Engineer: The target is a DUF4252 domain-containing protein from Flavobacteriaceae: MKKIISLIAILFITINTTAQIKEVSIDSKKNTKKTVRISNINLLGNLIGQLNKESNKDFYSMSYKDFKNTDQSDIKTFAIGNKETVKQYRDIMLTMILNKTNEKTIELEGNTISFKRKSNSIETLITNKDGKTSKMKWITKKHINILFPANKLN

The starting nanobody, numbered sequentially, is: QVQLVETGGGLVQTGGSLRLSCKASGRTFSIPSMGWFRQAPGKERDFVAKISRSGSSTTYADSVKGRFTISRDNASNMVYLLMNNLKPEDTAVYYCAARTTILGLGYVPSDYNYWGQGTQVTVSS

The two are predicted to dock like this:
């Protein structure tokens, strides 16, 4: 019901009717939270990666099109953490490329993040707490530097 | 530097409950991932529970799952371990731990770079 969120419309005309959760604009609490795009890479209409930051909080997330389940255009997002965590996340991938490390697994906010390297590219598999998996497209060293720009993270 | 101080240990009968508290202080701008470990006499320091930086994800050792609850209050820089239905085998020194690196999965002591002094929990039969 947030029903009442359309209060102004209800006072005159109710076009959209409905039931309780909390809310969208009731989620009105969500309306005070803004995210800012730090960087992104799009190729042919597909979101390869987008680094987001909450505007009033030291908190970053990664959004991407799921390249494991290709029959829909779902955009997935996982939490990374504060700026220092973002820098560590970037450095894991760069170090894997530099040292030719084939695989690495970490855990961020309950998600398991598994990196695989092929040459100068990193593939990222994300497994959530429910065991559901999704995948970012392979990104090159150049893409990593675009997604995690030093001048915005230093 | 992060400093960690545990409180809330003590002597309790089998089946009883205790709540441990861990206060983090110092340079805590980066709210770290936190864990609880315990060390019984003559044994190694064993994993008990861990909680993510935001508090959104918790994980428990099998031996305490369903009896213990880890939680955190990031506004006060506190982490808690609520221990219910305590058993004699829960007797140990309990340590609060923090890590600022994301390398490792948080299950072993070497994953953590800050430690409290420990608080004794003794469960009598």

Analyst: All structures and outcomes here are unverified predictions from a structural model, not measurements.

Engineer: What does Val108Leu, in the binder's CDR3, do to affinity?

Analyst: Nothing meaningful; predicted affinity holds steady. Neither side chain keeps a lasting contact with the target, so the extra carbon probably has nothing to grip. The starting design remains the template, our best so far.

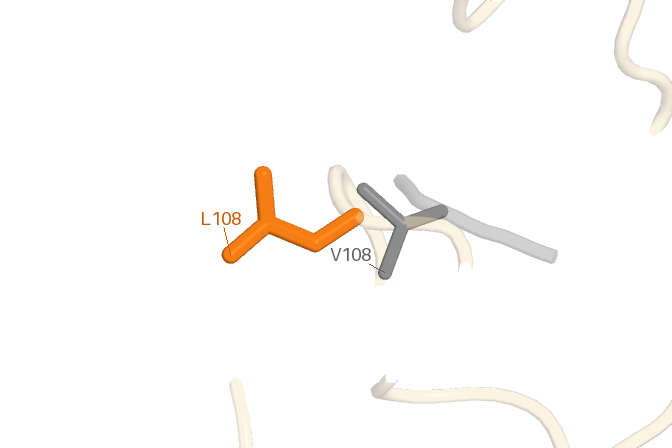
Val108Leu, with the old side chain in gray and the new in orange; target residues, blue in these close-ups, are too distant to be drawn. Only one of the repeated predictions is pictured each time, with dashes for its possible hydrogen bonds; the text counts only contacts that most of the models share.

Engineer: Where does the CDR3 variant Leu105Gly land relative to the template?

Analyst: Below it, in the predictions. Leucine rests against Thr105 and Ile106 on a target strand, whereas glycine only grazes the target's Glu107. Removing the side chain likely gives up useful nonpolar packing.

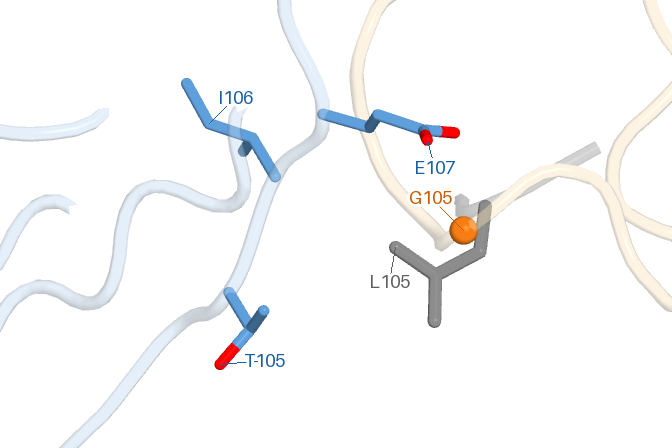
Leu105Gly with target residues Thr105, Ile106 and Glu107.

Engineer: If we introduce Ile102Leu, also in CDR3, should we expect improvement?

Analyst: No, expect a decline. Isoleucine nestles among the target's helical Thr85, Gln88, Tyr89 and Ile92 and its strand residues Ile106 and Leu108, with a backbone hydrogen bond to Gln88. Leucine keeps all of that, and the binder's Leu105 even gains contact with the target's Glu107. The contacts don't explain the drop, though isoleucine's branching may fit better.

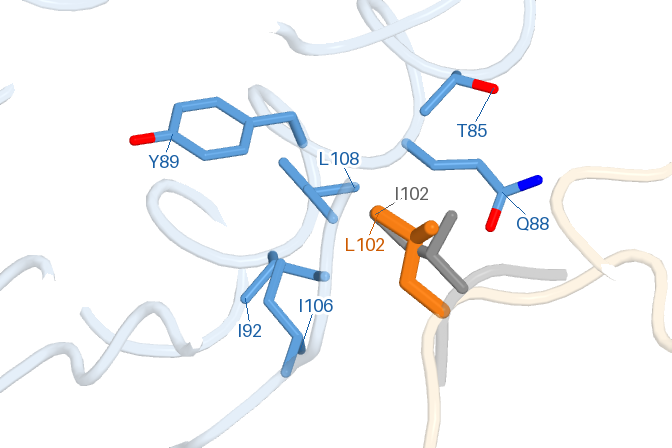
Ile102Leu with target residues Thr85, Gln88, Tyr89, Ile92, Ile106 and Leu108.

Engineer: Does the CDR2 variant Ser52Lys bind more tightly than the template?

Analyst: No; predicted binding is far weaker. Serine sits against the target's loop residue Glu109 and hydrogen-bonds to it. With lysine, the model cannot place the binder reliably. A positive charge might seem to suit glutamate, but the long side chain probably lacks room.

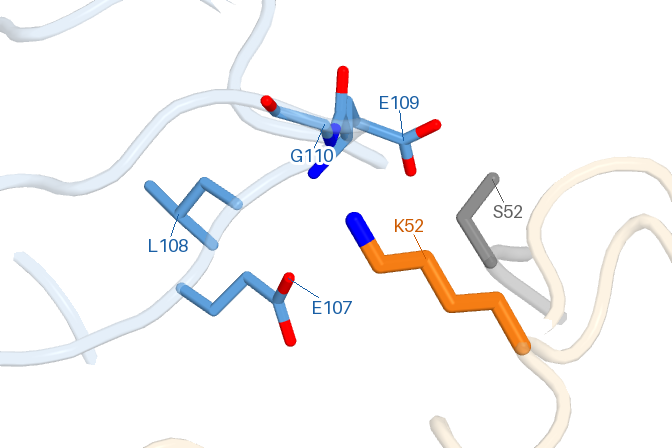
Ser52Lys with target residues Glu107, Leu108, Glu109 and Gly110.

Engineer: Could Ile102Ala weaken the interaction?

Analyst: Yes, it likely weakens it greatly, and no dependable binding arrangement emerges. Alanine's lone methyl presumably cannot fill the largely hydrophobic space that isoleucine occupies between the target's helix and strand.

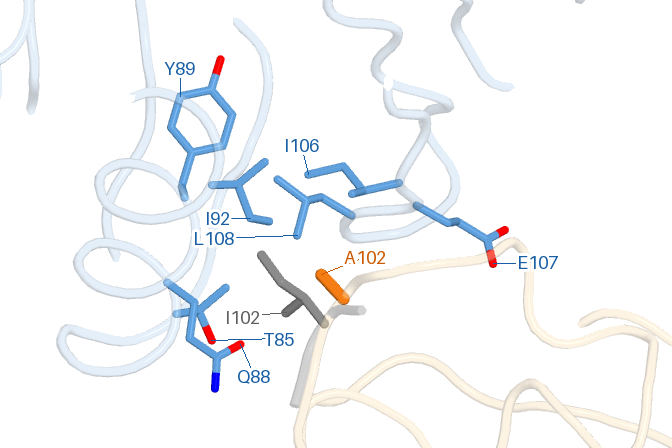
Ile102Ala with target residues including Gln88, Tyr89, Ile92, Ile106 and Leu108.

Engineer: What does Thr101Asp, in CDR3, do to affinity?

Analyst: It lowers predicted affinity. Threonine hydrogen-bonds to the target's Gln88, while aspartate only brushes it. The swap appears to trade that bond for a charge with no partner.

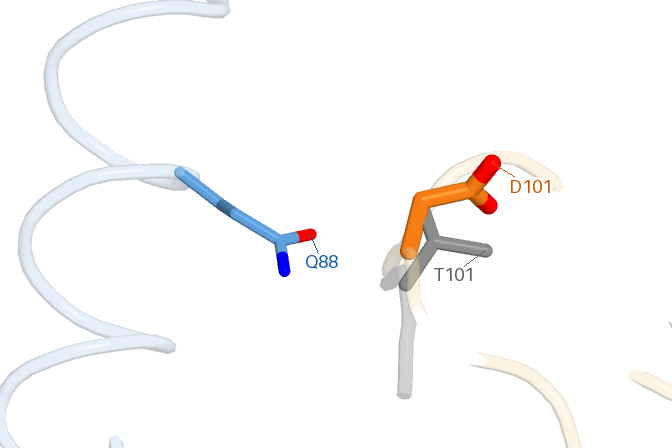
Thr101Asp with target residue Gln88.

Engineer: Where does the CDR1 variant Ser30Asn land against the template?

Analyst: On par, by prediction. Serine's hydrogen bond to the target's Asn82 gives way to faint contact with Asn82 and Asp58, and the binder shifts position. That bond seems dispensable, but with nothing gained, the template keeps serine.

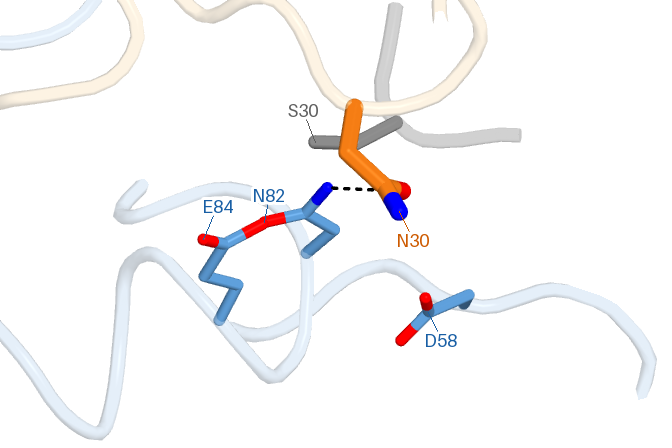
Ser30Asn with target residues Asp58, Asn82 and Glu84.

Engineer: Should we expect Lys50Ile, in CDR2, to improve the binder?

Analyst: No, expect a decline. Lysine forms a salt bridge with the target's Glu107. Isoleucine, shorter and uncharged, makes no consistent target contact, so the lost charge pairing is the likely cost.

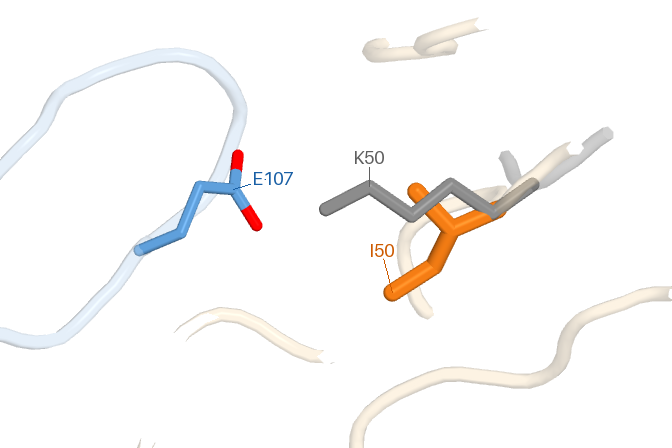
Lys50Ile with target residue Glu107.

Engineer: Does the CDR3 variant Leu103Asn bind more tightly than the template?

Analyst: No; modelled binding is much weaker. Leucine leans on the target's Ile92, and with asparagine the binder's placement becomes uncertain. A polar amide is probably a poor partner for that hydrophobic side chain.

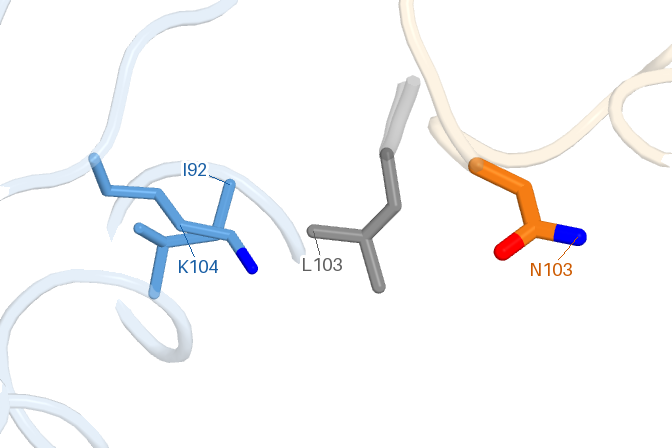
Leu103Asn, overlaid on the earlier design's pose, with target residues Ile92 and Lys104.

Engineer: Could Leu105Phe weaken the interaction?

Analyst: Unlikely; it is predicted to strengthen it. Phenylalanine retains leucine's contacts with the target's Thr105 and Ile106 and extends to Glu107. The binder's Ser54 also gains contact with the target's Phe59. The broad ring plausibly covers more of the strand, consistent with the loss seen for glycine. This variant becomes the template.

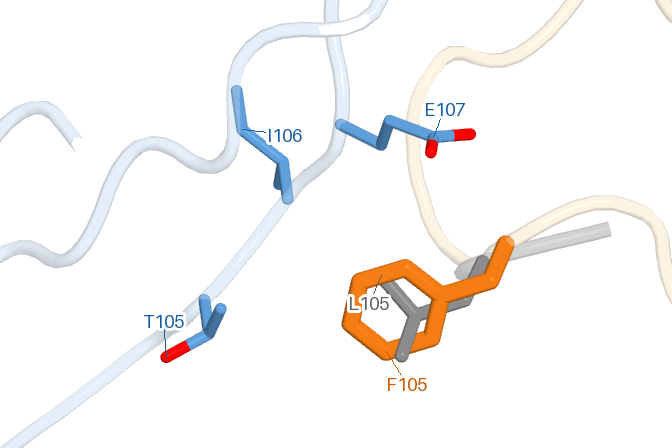
Leu105Phe with target residues Thr105, Ile106 and Glu107.

Engineer: What does Phe29Ser, in CDR1, do to affinity?

Analyst: It raises predicted affinity. Both residues hydrogen-bond through the backbone to the target's Asn82. Meanwhile, the binder's Arg53 and Ser56 lose backbone hydrogen bonds to the target's Glu109 and Lys129, respectively, so the contacts don't account for the gain. A small polar residue may simply suit this polar patch. The template now carries Phe29Ser+Leu105Phe.

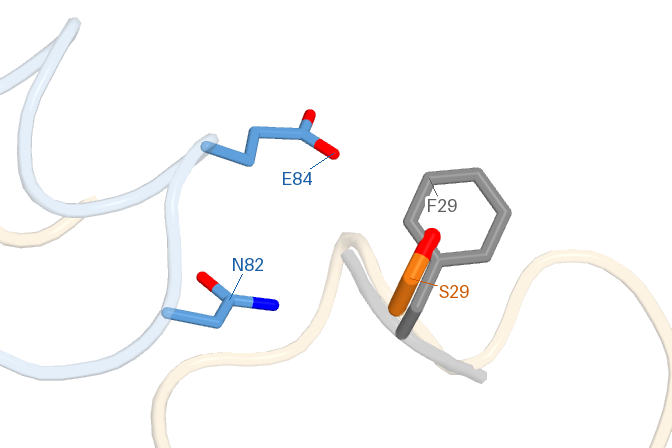
Phe29Ser with target residues Asn82 and Glu84.

Engineer: Where does Ile102Pro land relative to that template?

Analyst: Far below it, with no trustworthy complex predicted. Isoleucine supplies both hydrophobic packing and a backbone hydrogen bond to the target's Gln88. Proline has less reach, lacks a backbone NH and constrains the loop, any of which could disrupt that fit.

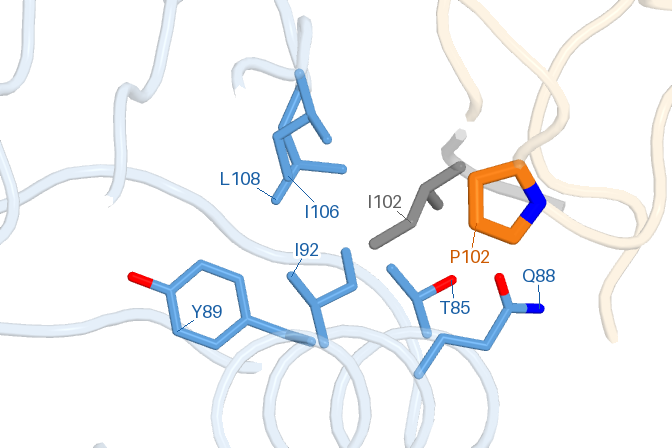
Ile102Pro, overlaid on the earlier design's pose, with target residues Thr85, Gln88, Tyr89, Ile92, Ile106 and Leu108.

Engineer: If we introduce Ser57Thr in CDR2, should we expect improvement?

Analyst: No, expect a decline. Serine only skims the target's Glu109, Gly110 and Lys129, while threonine hydrogen-bonds to the Glu109 backbone and presses against Gly110. Closer contact here doesn't yield a better prediction, and the reason is unclear.

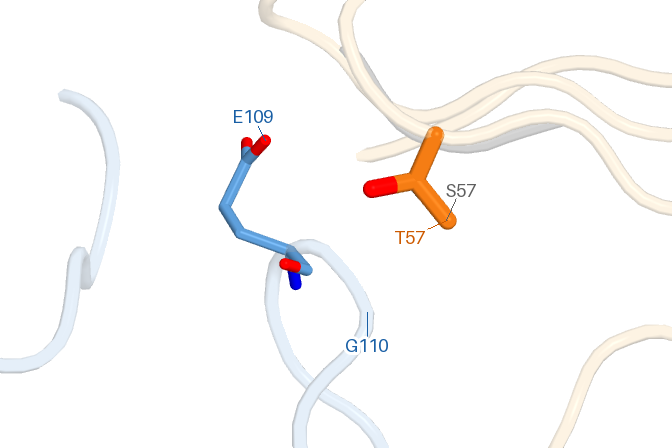
Ser57Thr, with the old binder overlaid on the new pose, beside target residues Glu109 and Gly110.

Engineer: Does the CDR2 variant Ser54Asn bind more tightly than the template?

Analyst: No; computed binding is far weaker. Both residues contact the target's Phe59 and form a backbone hydrogen bond with its Glu109, but asparagine loses serine's side-chain bond to that glutamate. The binder's Ser56 regains its bond to the target's Lys129, which isn't enough. The short hydroxyl side chain seems better placed than a bulkier amide.

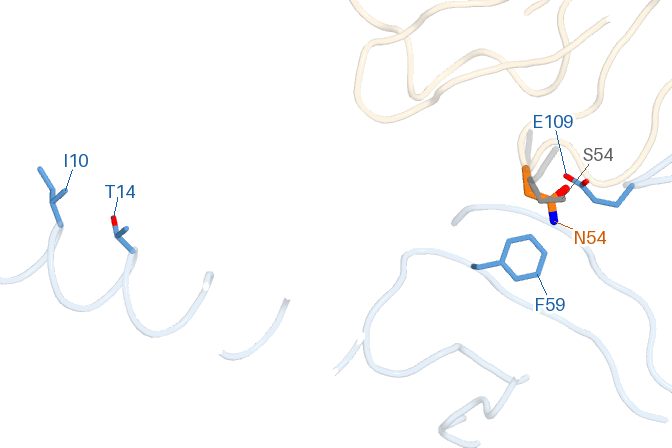
Ser54Asn with target residues Ile10, Thr14, Phe59 and Glu109.

Engineer: Could Phe105Ser weaken the interaction?

Analyst: Yes, it likely weakens it sharply. The ring lies across the target's Thr105, Ile106 and Glu107, whereas serine scarcely reaches Glu107. Together with the glycine variant, this suggests the position needs hydrophobic bulk.

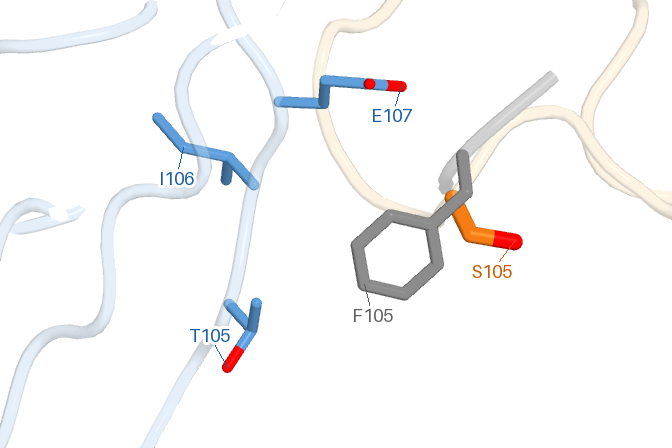
Phe105Ser with target residues Thr105, Ile106 and Glu107.

Engineer: What does Pro32Val, in CDR1, do to affinity?

Analyst: It raises predicted affinity. Proline lightly touches the target's Thr85, and valine is similarly glancing against Thr85 and Gln88. Elsewhere, the binder's Arg53 and Ser56 recover their backbone hydrogen bonds to the target's Glu109 and Lys129. The benefit may be indirect, with a less constrained CDR1 letting CDR2 settle. The swap joins the template.

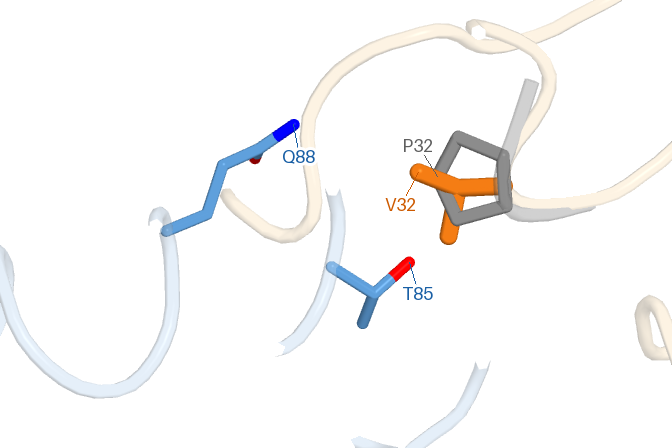
Pro32Val with target residues Thr85 and Gln88.

Engineer: Which design is best overall?

Analyst: Phe29Ser+Pro32Val+Leu105Phe, which is predicted to be far better than the start and has a confidently modelled interface: QVQLVETGGGLVQTGGSLRLSCKASGRTSSIVSMGWFRQAPGKERDFVAKISRSGSSTTYADSVKGRFTISRDNASNMVYLLMNNLKPEDTAVYYCAARTTILGFGYVPSDYNYWGQGTQVTVSS

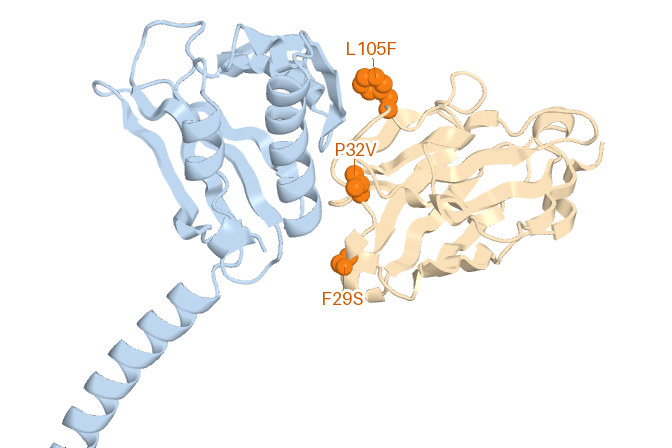
The final complex, with the target in pale blue, the binder in pale orange and the side chains that differ from the start as orange spheres.

Engineer: What does this target want from a binder?

Analyst: The predictions favor a hydrophobic CDR3 supported by polar contacts from the other loops. In CDR3, that means Ile102 between the target's helix and strand, Leu103 against its Ile92, and a large side chain at 105, with phenylalanine the best tried, across its Thr105, Ile106 and Glu107.

In CDR2, they favor Lys50 paired with the target's Glu107, and small serines at 52, 54, 56 and 57 around its Glu109, although 56 is never varied. In CDR1, they favor Val32 and Ser29. In the final model, the binder's Ser29 hydrogen-bonds to the target's Asn82 and Glu84, and its Arg27 forms a salt bridge with Glu84.

They weigh against small or polar replacements for the hydrophobic CDR3 residues, proline or even leucine at 102, aspartate in place of Thr101, removing the charge at 50, and larger side chains at 52, 54 or 57.